Engineer: What is the target?

Analyst: N-(5'-phosphoribosyl)anthranilate isomerase from Enterococcus, an enzyme of tryptophan biosynthesis. The site is a surface patch of helices, strands and loops, with both polar and hydrophobic side chains.

Engineer: The target sequence, possibly a single domain, is: MSKIKFCGIQPDSDLDYINQLAPDYIGMVFAPKSKRVVTFEEAKKISQTLKPEITRVGVFVDAPESLIAKLVNNQVIQVIQLHGAEDEATIRHYQQTLKIPVIKAFGIQTPDDVKKAIQSSADYLLFDYKVAGSGKTFDWRYIQEVKRNYFLAGGINSENLKDALSLNPYAIDLSSAIETNGRKDNQKMTTIINIMRG

The starting binder, a nanobody, is: QVQLQESGGGLVQPGGSLRLSCAASGDISSFAFLGWYRQSPGKQRELVATINSGGSTLHVYSVKGRFTISRENAKNAWYLQMNSLKPEDTGVYYCHAFDRDLSNSWGQGTQVTVSS

Predicted complex (target, then binder):
């Protein structure tokens, strides 16, 4: 049964409702150019409010090591998601020095993108559409034979969720599809939970 | 999934000490985080302390200087030394382990009661 990740959690999110829904993961974005960016102090408050059963993923785009290390060492996040141009040496560096799981995101447009991604040393892969934030899906036939554990992201919503689930991803990762006017929407999150767990 | 069992809880007077132990059914050396949480009456379970696989520790402000988390990989165990106990420390203490395979394991809890 695929795991559920709600990404882009912010201080104005309904954390009590998220606690009740109990997704397996939440994502907090630390990329300065993101509309969903949080500061260290905001992320700390979110992490202190959420139930310990919900795993905290930090989402980064070519971030300085000092930021990532601070978040990990203060237990603000438990998992690193590298969503930029980070290379294999960077992935291994964090695995060795911080000794926590690393997710590496890959933008998919062609089968060759998948072929490269499956060779990664990351603990988990994340497959996203090549144009981040577009709300589009890539051709999921490209990943039908992937044996690696992966998070499936990019353009997933209540209408295509069952098709995404048929691929047996490790996890489904949702951001904009569970929002209304840029804020996490309680009913949309509930709909996703009911489809995945009902 | 590894099985976790707490021990060492009990009744103690304010200012006293207790040492909690968590025994794991398997190898803990690769776990990303090992921790202790507590649940006070009427409240949600909250973090008390964690220790990562490299030995770095975190203690929440309310216990800093009084509690110390430690681990013994050879014994598949970790501990919470609790000194200068206060009535506010009363609750059920749970050990917790987070593995690199993204799995969470929890103990069943041990009661700590601090009262005069």
């Amino acid at each position: 049964m695929s795991k559920i990740k709600f990404c882009g959690i912010q201080p104005d999110s309904d954390l009590d409702y998220i606690n009740q829904l109990a997704p397996d993961y939440i994502g907090m974005v630390f990329a300065p150019k993101s509309k969903r960016v949080v500061t260290f102090e905001e992320a700390k408050k979110i992490s202190q409010t959420l139930k310990p059963e919900i795993t905290r993923v930090g989402v980064f785009v070519d971030a300085p090591e000092s930021l990532i290390a601070k978040l990990v060492n203060n237990q603000v996040i438990q998992v690193i998601q590298l969503h930029g141009a980070e290379d294999e040496a960077t992935i291994r560096h964090y695995q060795q020095t911080l000794k926590i799981p690393v997710i590496k995101a890959f933008g998919i447009q062609t089968p060759d993108d998948v072929k490269k991604a499956i060779q990664s040393s990351a603990d988990y892969l994340l497959f996203d559409y090549k144009v981040a934030g577009s709300g589009k899906t890539f051709d999921w036939r490209y990943i039908q034979e992937v044996k690696r554990n992966y998070f499936l992201a990019g353009g997933i919503n209540s209408e295509n969720l069952k098709d995404a689930l048929s691929l047996n991803p490790y996890a489904i990762d949702l951001s904009s599809a569970i929002e209304t006017n840029g804020r996490k929407d309680n009913q949309k999150m509930t709909t996703i939970i009911n489809i995945m767990r009902g | 999934q590894v099985q976790l069992q707490e021990s060492g809880g009990g009744l103690v007077q304010p200012g006293g000490s207790l040492r909690l132990s968590c025994a794991a059914s398997g190898d803990i050396s690769s776990f990303a985080f090992l921790g202790w949480y507590r649940q006070s009456p009427g409240k949600q379970r909250e973090l008390v302390a964690t220790i990562n696989s490299g030995g770095s520790t975190l203690h929440v402000y309310s216990v800093k200087g009084r509690f110390t988390i430690s681990r013994e990989n050879a014994k598949n165990a970790w501990y919470l030394q609790m000194n200068s106990l206060k009535p506010e420390d009363t609750g059920v203490y749970y050990c917790h382990a987070f593995d690199r395979d993204l799995s969470n394991s929890w103990g069943q809890g041990t009661q700590v009661t601090v009262s005069s």

Analyst: Every structure and binding effect here is predicted, not measured. Numbering runs sequentially along each chain, not by an antibody scheme. Mutations are always in the binder, and each variant is built on the best design so far, the incumbent.

Engineer: N52L is in CDR2. The starting design has no reliable pose, so Asn52 has no known contacts. How does the variant compare?

Analyst: It is predicted to bind better and becomes the incumbent. Leu52 grazes target Val72, Asn73 and Gln75. A hydrophobic side chain may help the loop settle, though such light contact explains little.

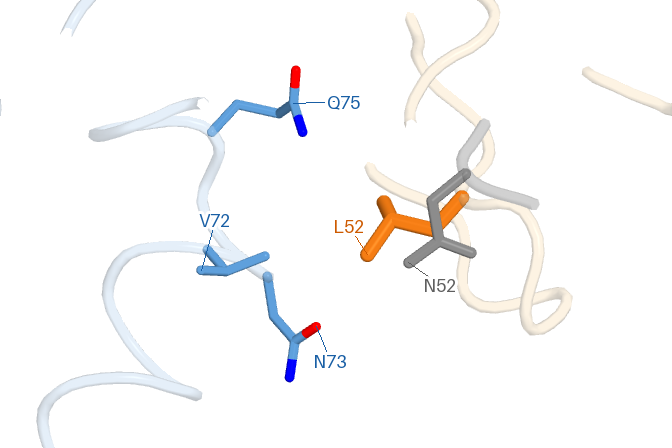
N52L near target Val72, Asn73 and Gln75, with the old side chain gray, the new one orange and target residues blue. Here and below, any dashes link polar atoms that lie close in one sampled model; the text goes by what most predictions agree on, which may be fewer bonds.

Engineer: T50A changes a CDR2 threonine resting against target Gln75. Is binding tightened or loosened?

Analyst: Greatly loosened, by the look of the prediction, and no dependable pose remains. Alanine lacks threonine's hydroxyl and branching, either of which may support the fit.

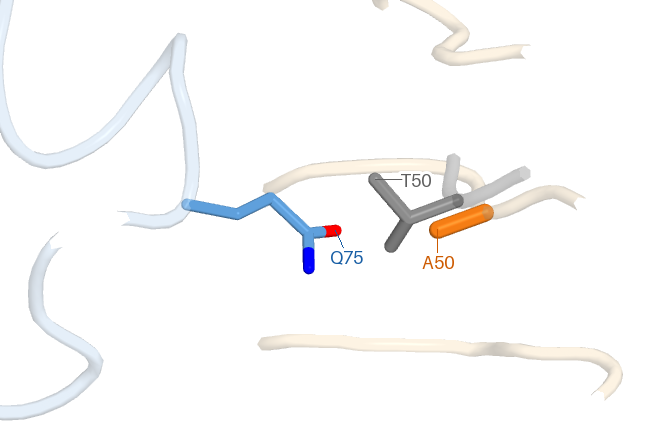
T50A beside target Gln75.

Engineer: In CDR3, Asn104 hydrogen-bonds to target Thr55. Characterise the effect of N104H.

Analyst: Strongly favourable: predicted binding improves, and the mutation stays. His104 bonds to the same threonine, so the contacts don't explain the gain. Perhaps the ring fills the space better.

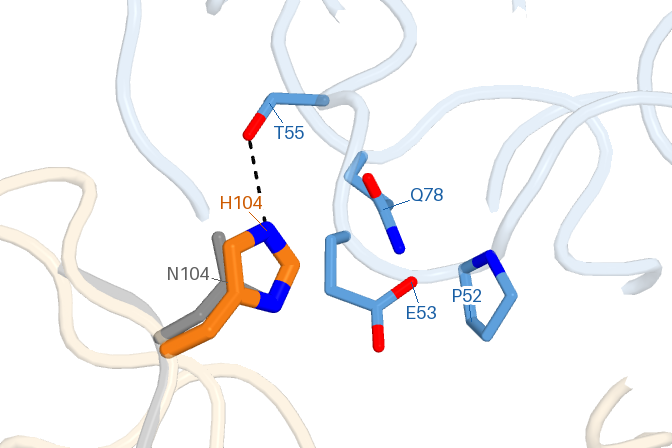
N104H with target Pro52, Glu53, Thr55 and Gln78.

Engineer: CDR3's Leu102 nestles among target Tyr25, Pro101, Tyr124, Phe151 and Tyr170. Would L102Y hurt the binder's grip?

Analyst: Yes, it is expected to weaken binding severely. The model no longer places the binder with confidence. This largely aromatic pocket probably fits leucine but cannot take a longer, rigid ring with a hydroxyl.

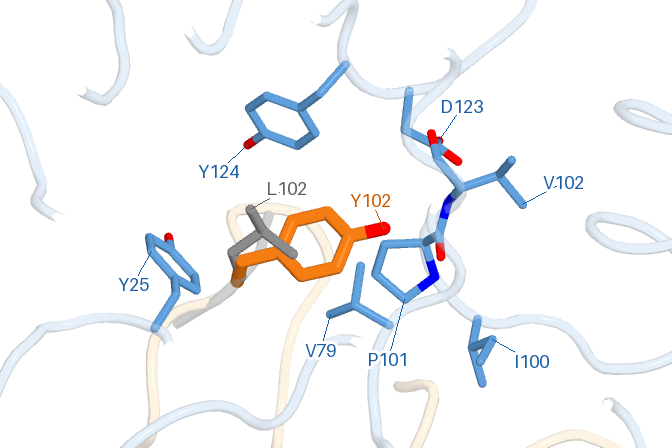
L102Y laid onto the earlier design's pose, with target residues including Tyr25, Pro101 and Tyr124.

Engineer: Take F33Y, T50A and D101Y together. Phe33 in CDR1 lies against target Val72, Gln75, Gln78 and Ile100, Thr50 meets target Gln75, and Asp101 in CDR3 makes a backbone hydrogen bond to target Tyr124. Does this variant bind less or more avidly?

Analyst: Far less avidly, in the prediction. Tyr33 adds hydrogen bonds to the backbone of target Val72 and Ile77, and Ala50 still meets target Gln75, but Tyr101 only brushes target Tyr124. T50A is a suspect, having done badly alone, though the blame can't be apportioned.

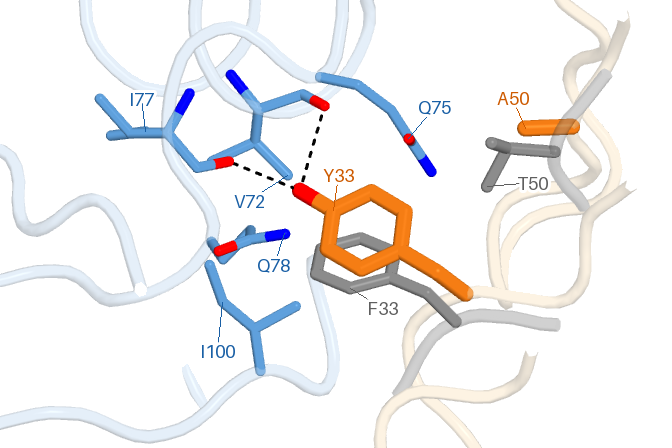
F33Y and T50A with target Val72, Gln75, Ile77, Gln78 and Ile100.

Engineer: Briefly: T50K, at that same threonine against target Gln75, and binding?

Analyst: It sharply impairs predicted binding. Lys50 still touches the glutamine and binder Ser53 gains a bond to the backbone of target Lys99, but binder Phe33 loses target Val72. With smaller and longer replacements both faring badly, threonine's compact shape seems to matter.

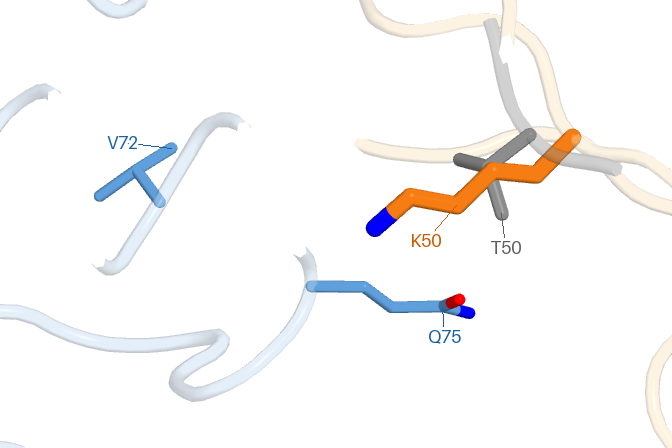
T50K with target Val72 and Gln75.

Engineer: Leu58 in CDR2 sits against target Asn74 and Gln75. Following L58F, how does the binder compare with the incumbent?

Analyst: It binds better in the model and takes over. Phe58 has the same partners, and its flat ring plausibly covers their amide groups more fully.

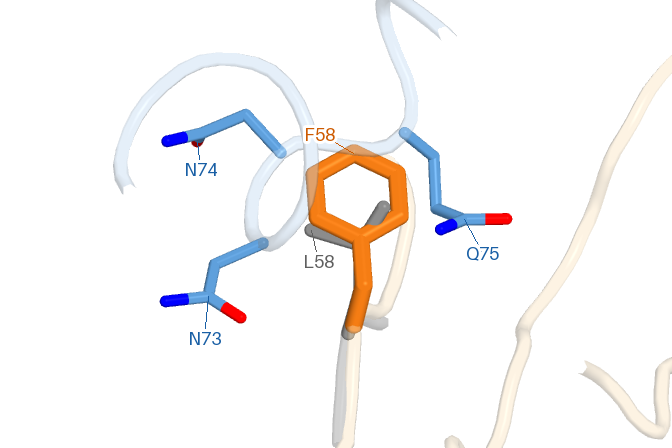
L58F with target Asn73, Asn74 and Gln75.

Engineer: D101R reverses the charge of the residue with the backbone bond to target Tyr124. Tightened or loosened?

Analyst: Seemingly neither: computed binding is about level, so Asp101 stays. Arg101 keeps the bond, which suggests that the main chain matters more here than the charge.

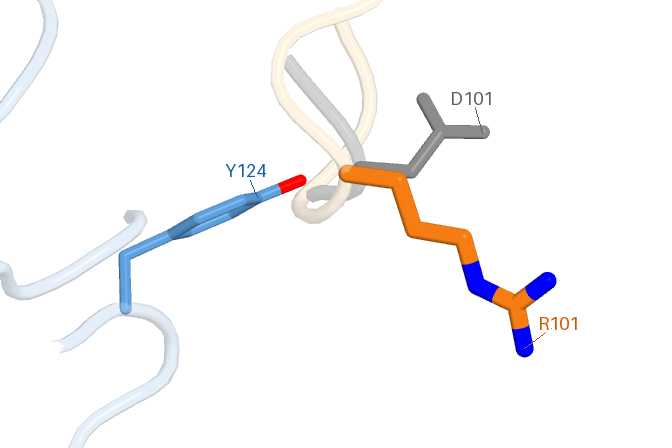
D101R beside target Tyr124.

Engineer: Characterise L52T with F58Y and D101E. Leu52 grazes target Val72, Asn73 and Gln75, Phe58 covers target Asn74 and Gln75, and Asp101 bonds to target Tyr124.

Analyst: Very unfavourable: predicted binding suffers. Thr52 has no lasting contact, Tyr58 keeps only target Asn74, and Glu101 loses the backbone bond. Binder Thr50 also loses a hydrogen bond to target Gln75. A new salt bridge from binder Arg45 to target Glu53 apparently cannot offset these losses.

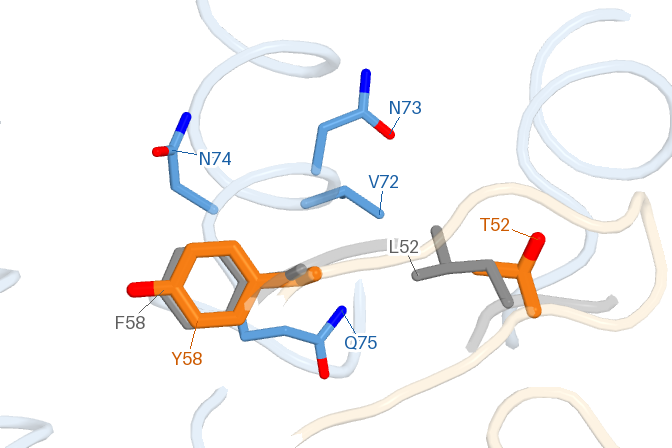
F58Y and L52T with target Val72, Asn73, Asn74 and Gln75.

Engineer: Now L52S, D99V and R100F. Leu52 has those same light contacts. In CDR3, Asp99 skims target Pro101, while Arg100 leans on target Lys99 and bonds to its backbone. Would these hurt the grip?

Analyst: Yes, modelled binding weakens drastically, leaving no trustworthy pose. Phenylalanine lacks arginine's side-chain hydrogen-bond donors and serine gives up leucine's bulk, but no single cause is isolated.

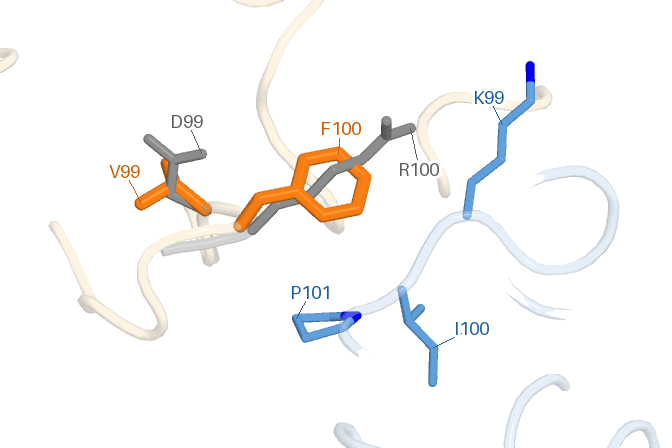
R100F and D99V with target Lys99, Ile100 and Pro101.

Engineer: F33L replaces the ring lying against target Val72, Gln75, Gln78 and Ile100. Less or more avid?

Analyst: Less avid, as predicted. Leu33 only just reaches the two glutamines. Target Gln75 also loses its contact with binder Leu47 and its hydrogen bond with binder Thr50. Leucine probably fills this space poorly.

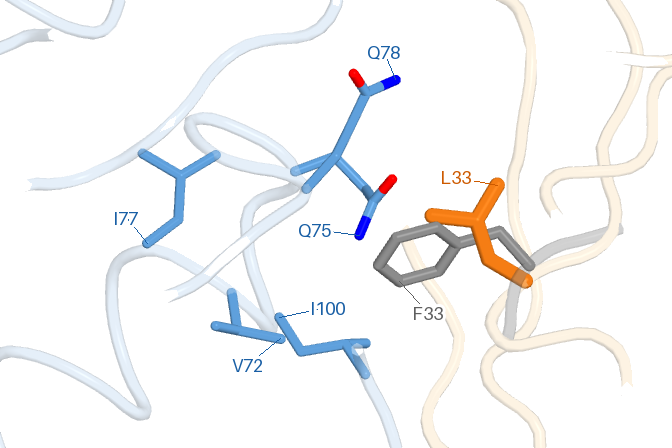
F33L with target Val72, Gln75, Ile77, Gln78 and Ile100.

Engineer: F33I replaces that same ring, alongside S53A and G54S in CDR2. Ser53 rests on target Lys99, which Gly54 skims. Briefly, the effect on binding?

Analyst: The trio improves predicted binding, giving a new incumbent. Ile33 presses on target Gln75 and Gln78, Ala53 keeps target Lys99, and Ser54 reaches target Leu98. Binder Leu52 now sits firmly on target Gln75, and binder Ser56 bonds to target Asn73. The Leu47 contact and Thr50 bond disappear, as with F33L, so a closer CDR2 fit may compensate. The credit belongs to the set.

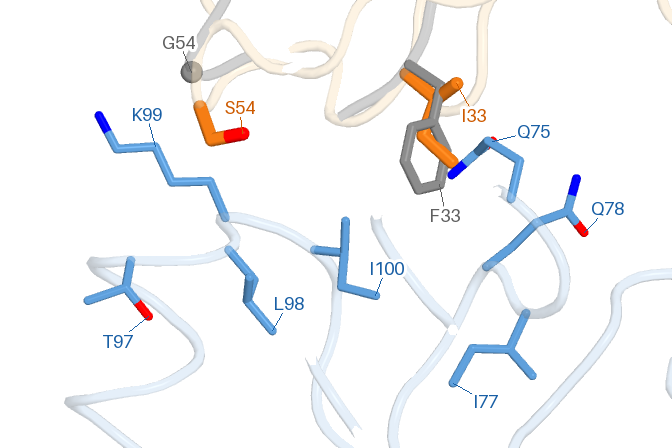
F33I and G54S with target residues including Gln75, Gln78, Leu98 and Lys99.

Engineer: Consider L34M, S56V and D101R. Leu34 in CDR1 has no stable target contact, Ser56 bonds to target Asn73, and Asp101 to target Tyr124. How does this compare with the incumbent?

Analyst: It is predicted to bind comparably and isn't adopted. Met34 makes no stable contact either, Arg101 keeps the backbone bond, and Val56 trades the hydrogen bond for packing on the same asparagine. Binder Leu52 and Ser54 lose their packing, so those contacts may be individually modest.

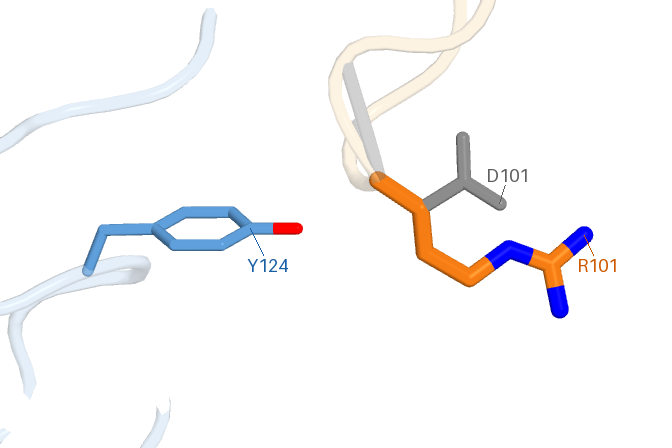
D101R next to target Tyr124.

Engineer: L52P alters the leucine now resting on target Gln75. Tightened or loosened?

Analyst: Loosened, going by the model. Pro52 has no steady partner, binder Ser56 loses its bond to target Asn73, and binder Ile33 exchanges target Gln75 for Ile100. Proline's shorter reach and constrained backbone may reshape CDR2.

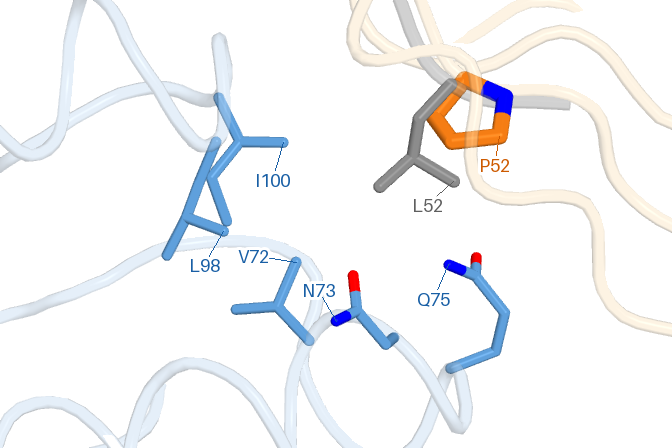
L52P with target Val72, Asn73, Gln75, Leu98 and Ile100.

Engineer: Characterise I33L, S54M and F58Y. Ile33 touches target Gln75 and Gln78, Ser54 target Leu98, and Phe58 target Asn74 and Gln75.

Analyst: Unfavourable: computed binding suffers. All three positions keep their partners, and Met54 adds target Lys99. However, binder Leu52 comes off target Gln75 and binder Ser56 loses its hydrogen bond. The previous three-mutation variant tolerates similar losses, so the contacts leave this drop largely unexplained.

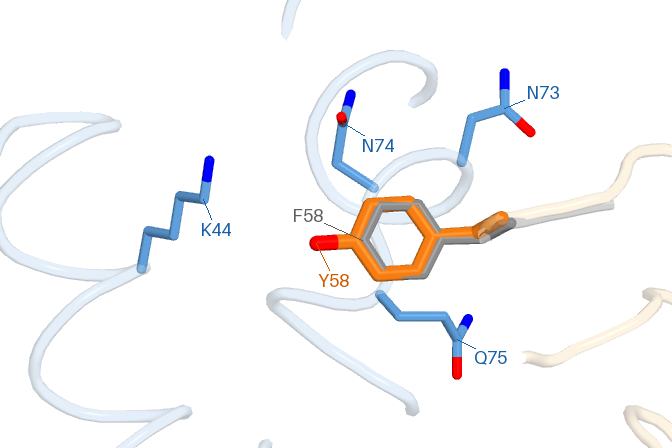
F58Y with target Lys44, Asn73, Asn74 and Gln75.

Engineer: Would A53L, L102R and H104D hurt the grip? Ala53 rests on target Lys99, Leu102 fills the aromatic pocket, and His104 bonds to target Thr55.

Analyst: Yes, binding is expected to weaken greatly, and no credible pose emerges. Burying arginine's charge in a hydrophobic pocket is a likely cost, though the other mutations may contribute.

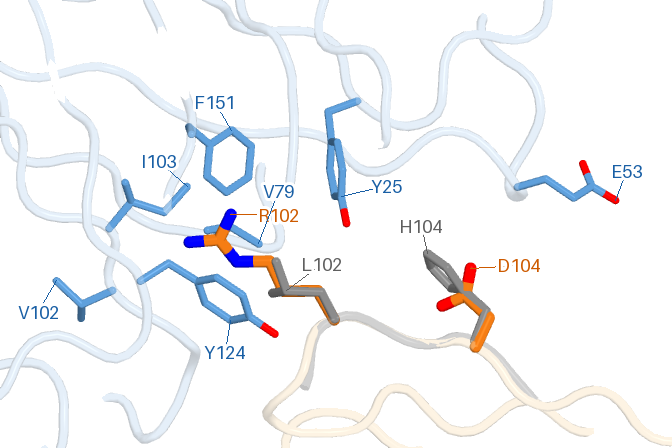
L102R and H104D laid onto the earlier design's pose, with target residues including Tyr25, Glu53, Tyr124 and Phe151.

Engineer: F98L, R100Y and L102F all fall in CDR3. Phe98 packs against target Thr55, Gln78, Val79 and Pro101, Arg100 now only brushes target Pro101 and Tyr124, and Leu102 occupies its pocket. Less or more avid?

Analyst: Much less avid, by prediction. The binder shifts position, none of the new side chains holds a steady contact, and binder Ala32, Ile33 and Leu52 lose their packing. Changing both large hydrophobic contacts at once probably unseats the loop.

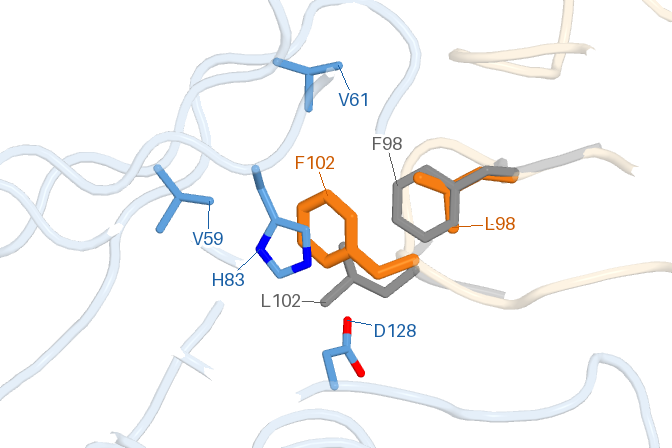
L102F and F98L, with the old binder laid onto the new pose near target Val59, Val61, His83 and Asp128.

Engineer: Which design is best overall?

Analyst: The one carrying F33I, N52L, S53A, G54S, L58F and N104H. It is predicted to bind far better than the start, with a confidently modelled interface.

Its sequence is: QVQLQESGGGLVQPGGSLRLSCAASGDISSFAILGWYRQSPGKQRELVATILASGSTFHVYSVKGRFTISRENAKNAWYLQMNSLKPEDTGVYYCHAFDRDLSHSWGQGTQVTVSS

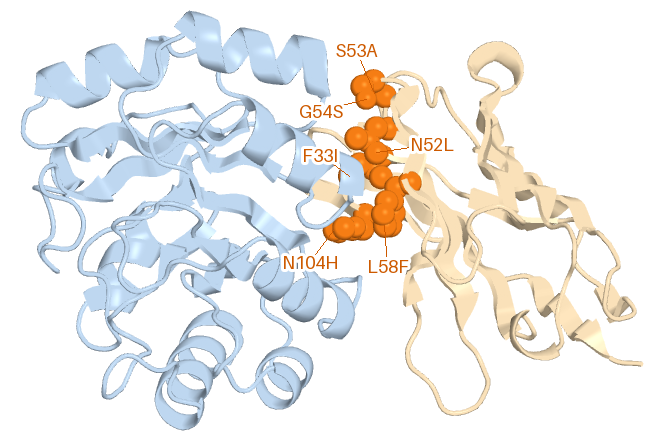
The final complex, with the target pale blue, the binder pale orange and side chains that differ from the start as orange spheres.

Engineer: What does this target want from a binder?

Analyst: In CDR3, the predictions favour leucine at 102 for the aromatic pocket, phenylalanine at 98 against target Val79 and Pro101, and histidine at 104 bonding to target Thr55. Position 101 bonds through its backbone and accepts aspartate or arginine.

Around target Gln75, they favour compact threonine at binder position 50, hydrophobic leucine at 52 and phenylalanine at 58. Isoleucine at 33 is favoured in combination with small Ala53 and Ser54, which meet target Lys99 and Leu98. The binder's framework residues Tyr37, Arg45 and Trp106 pack against target Pro52.

They argue against tyrosine at 102, alanine or lysine at 50, proline at 52 and leucine at 33. Arginine or phenylalanine at 102 and tyrosine at 58 are also suspect, though seen only alongside other mutations.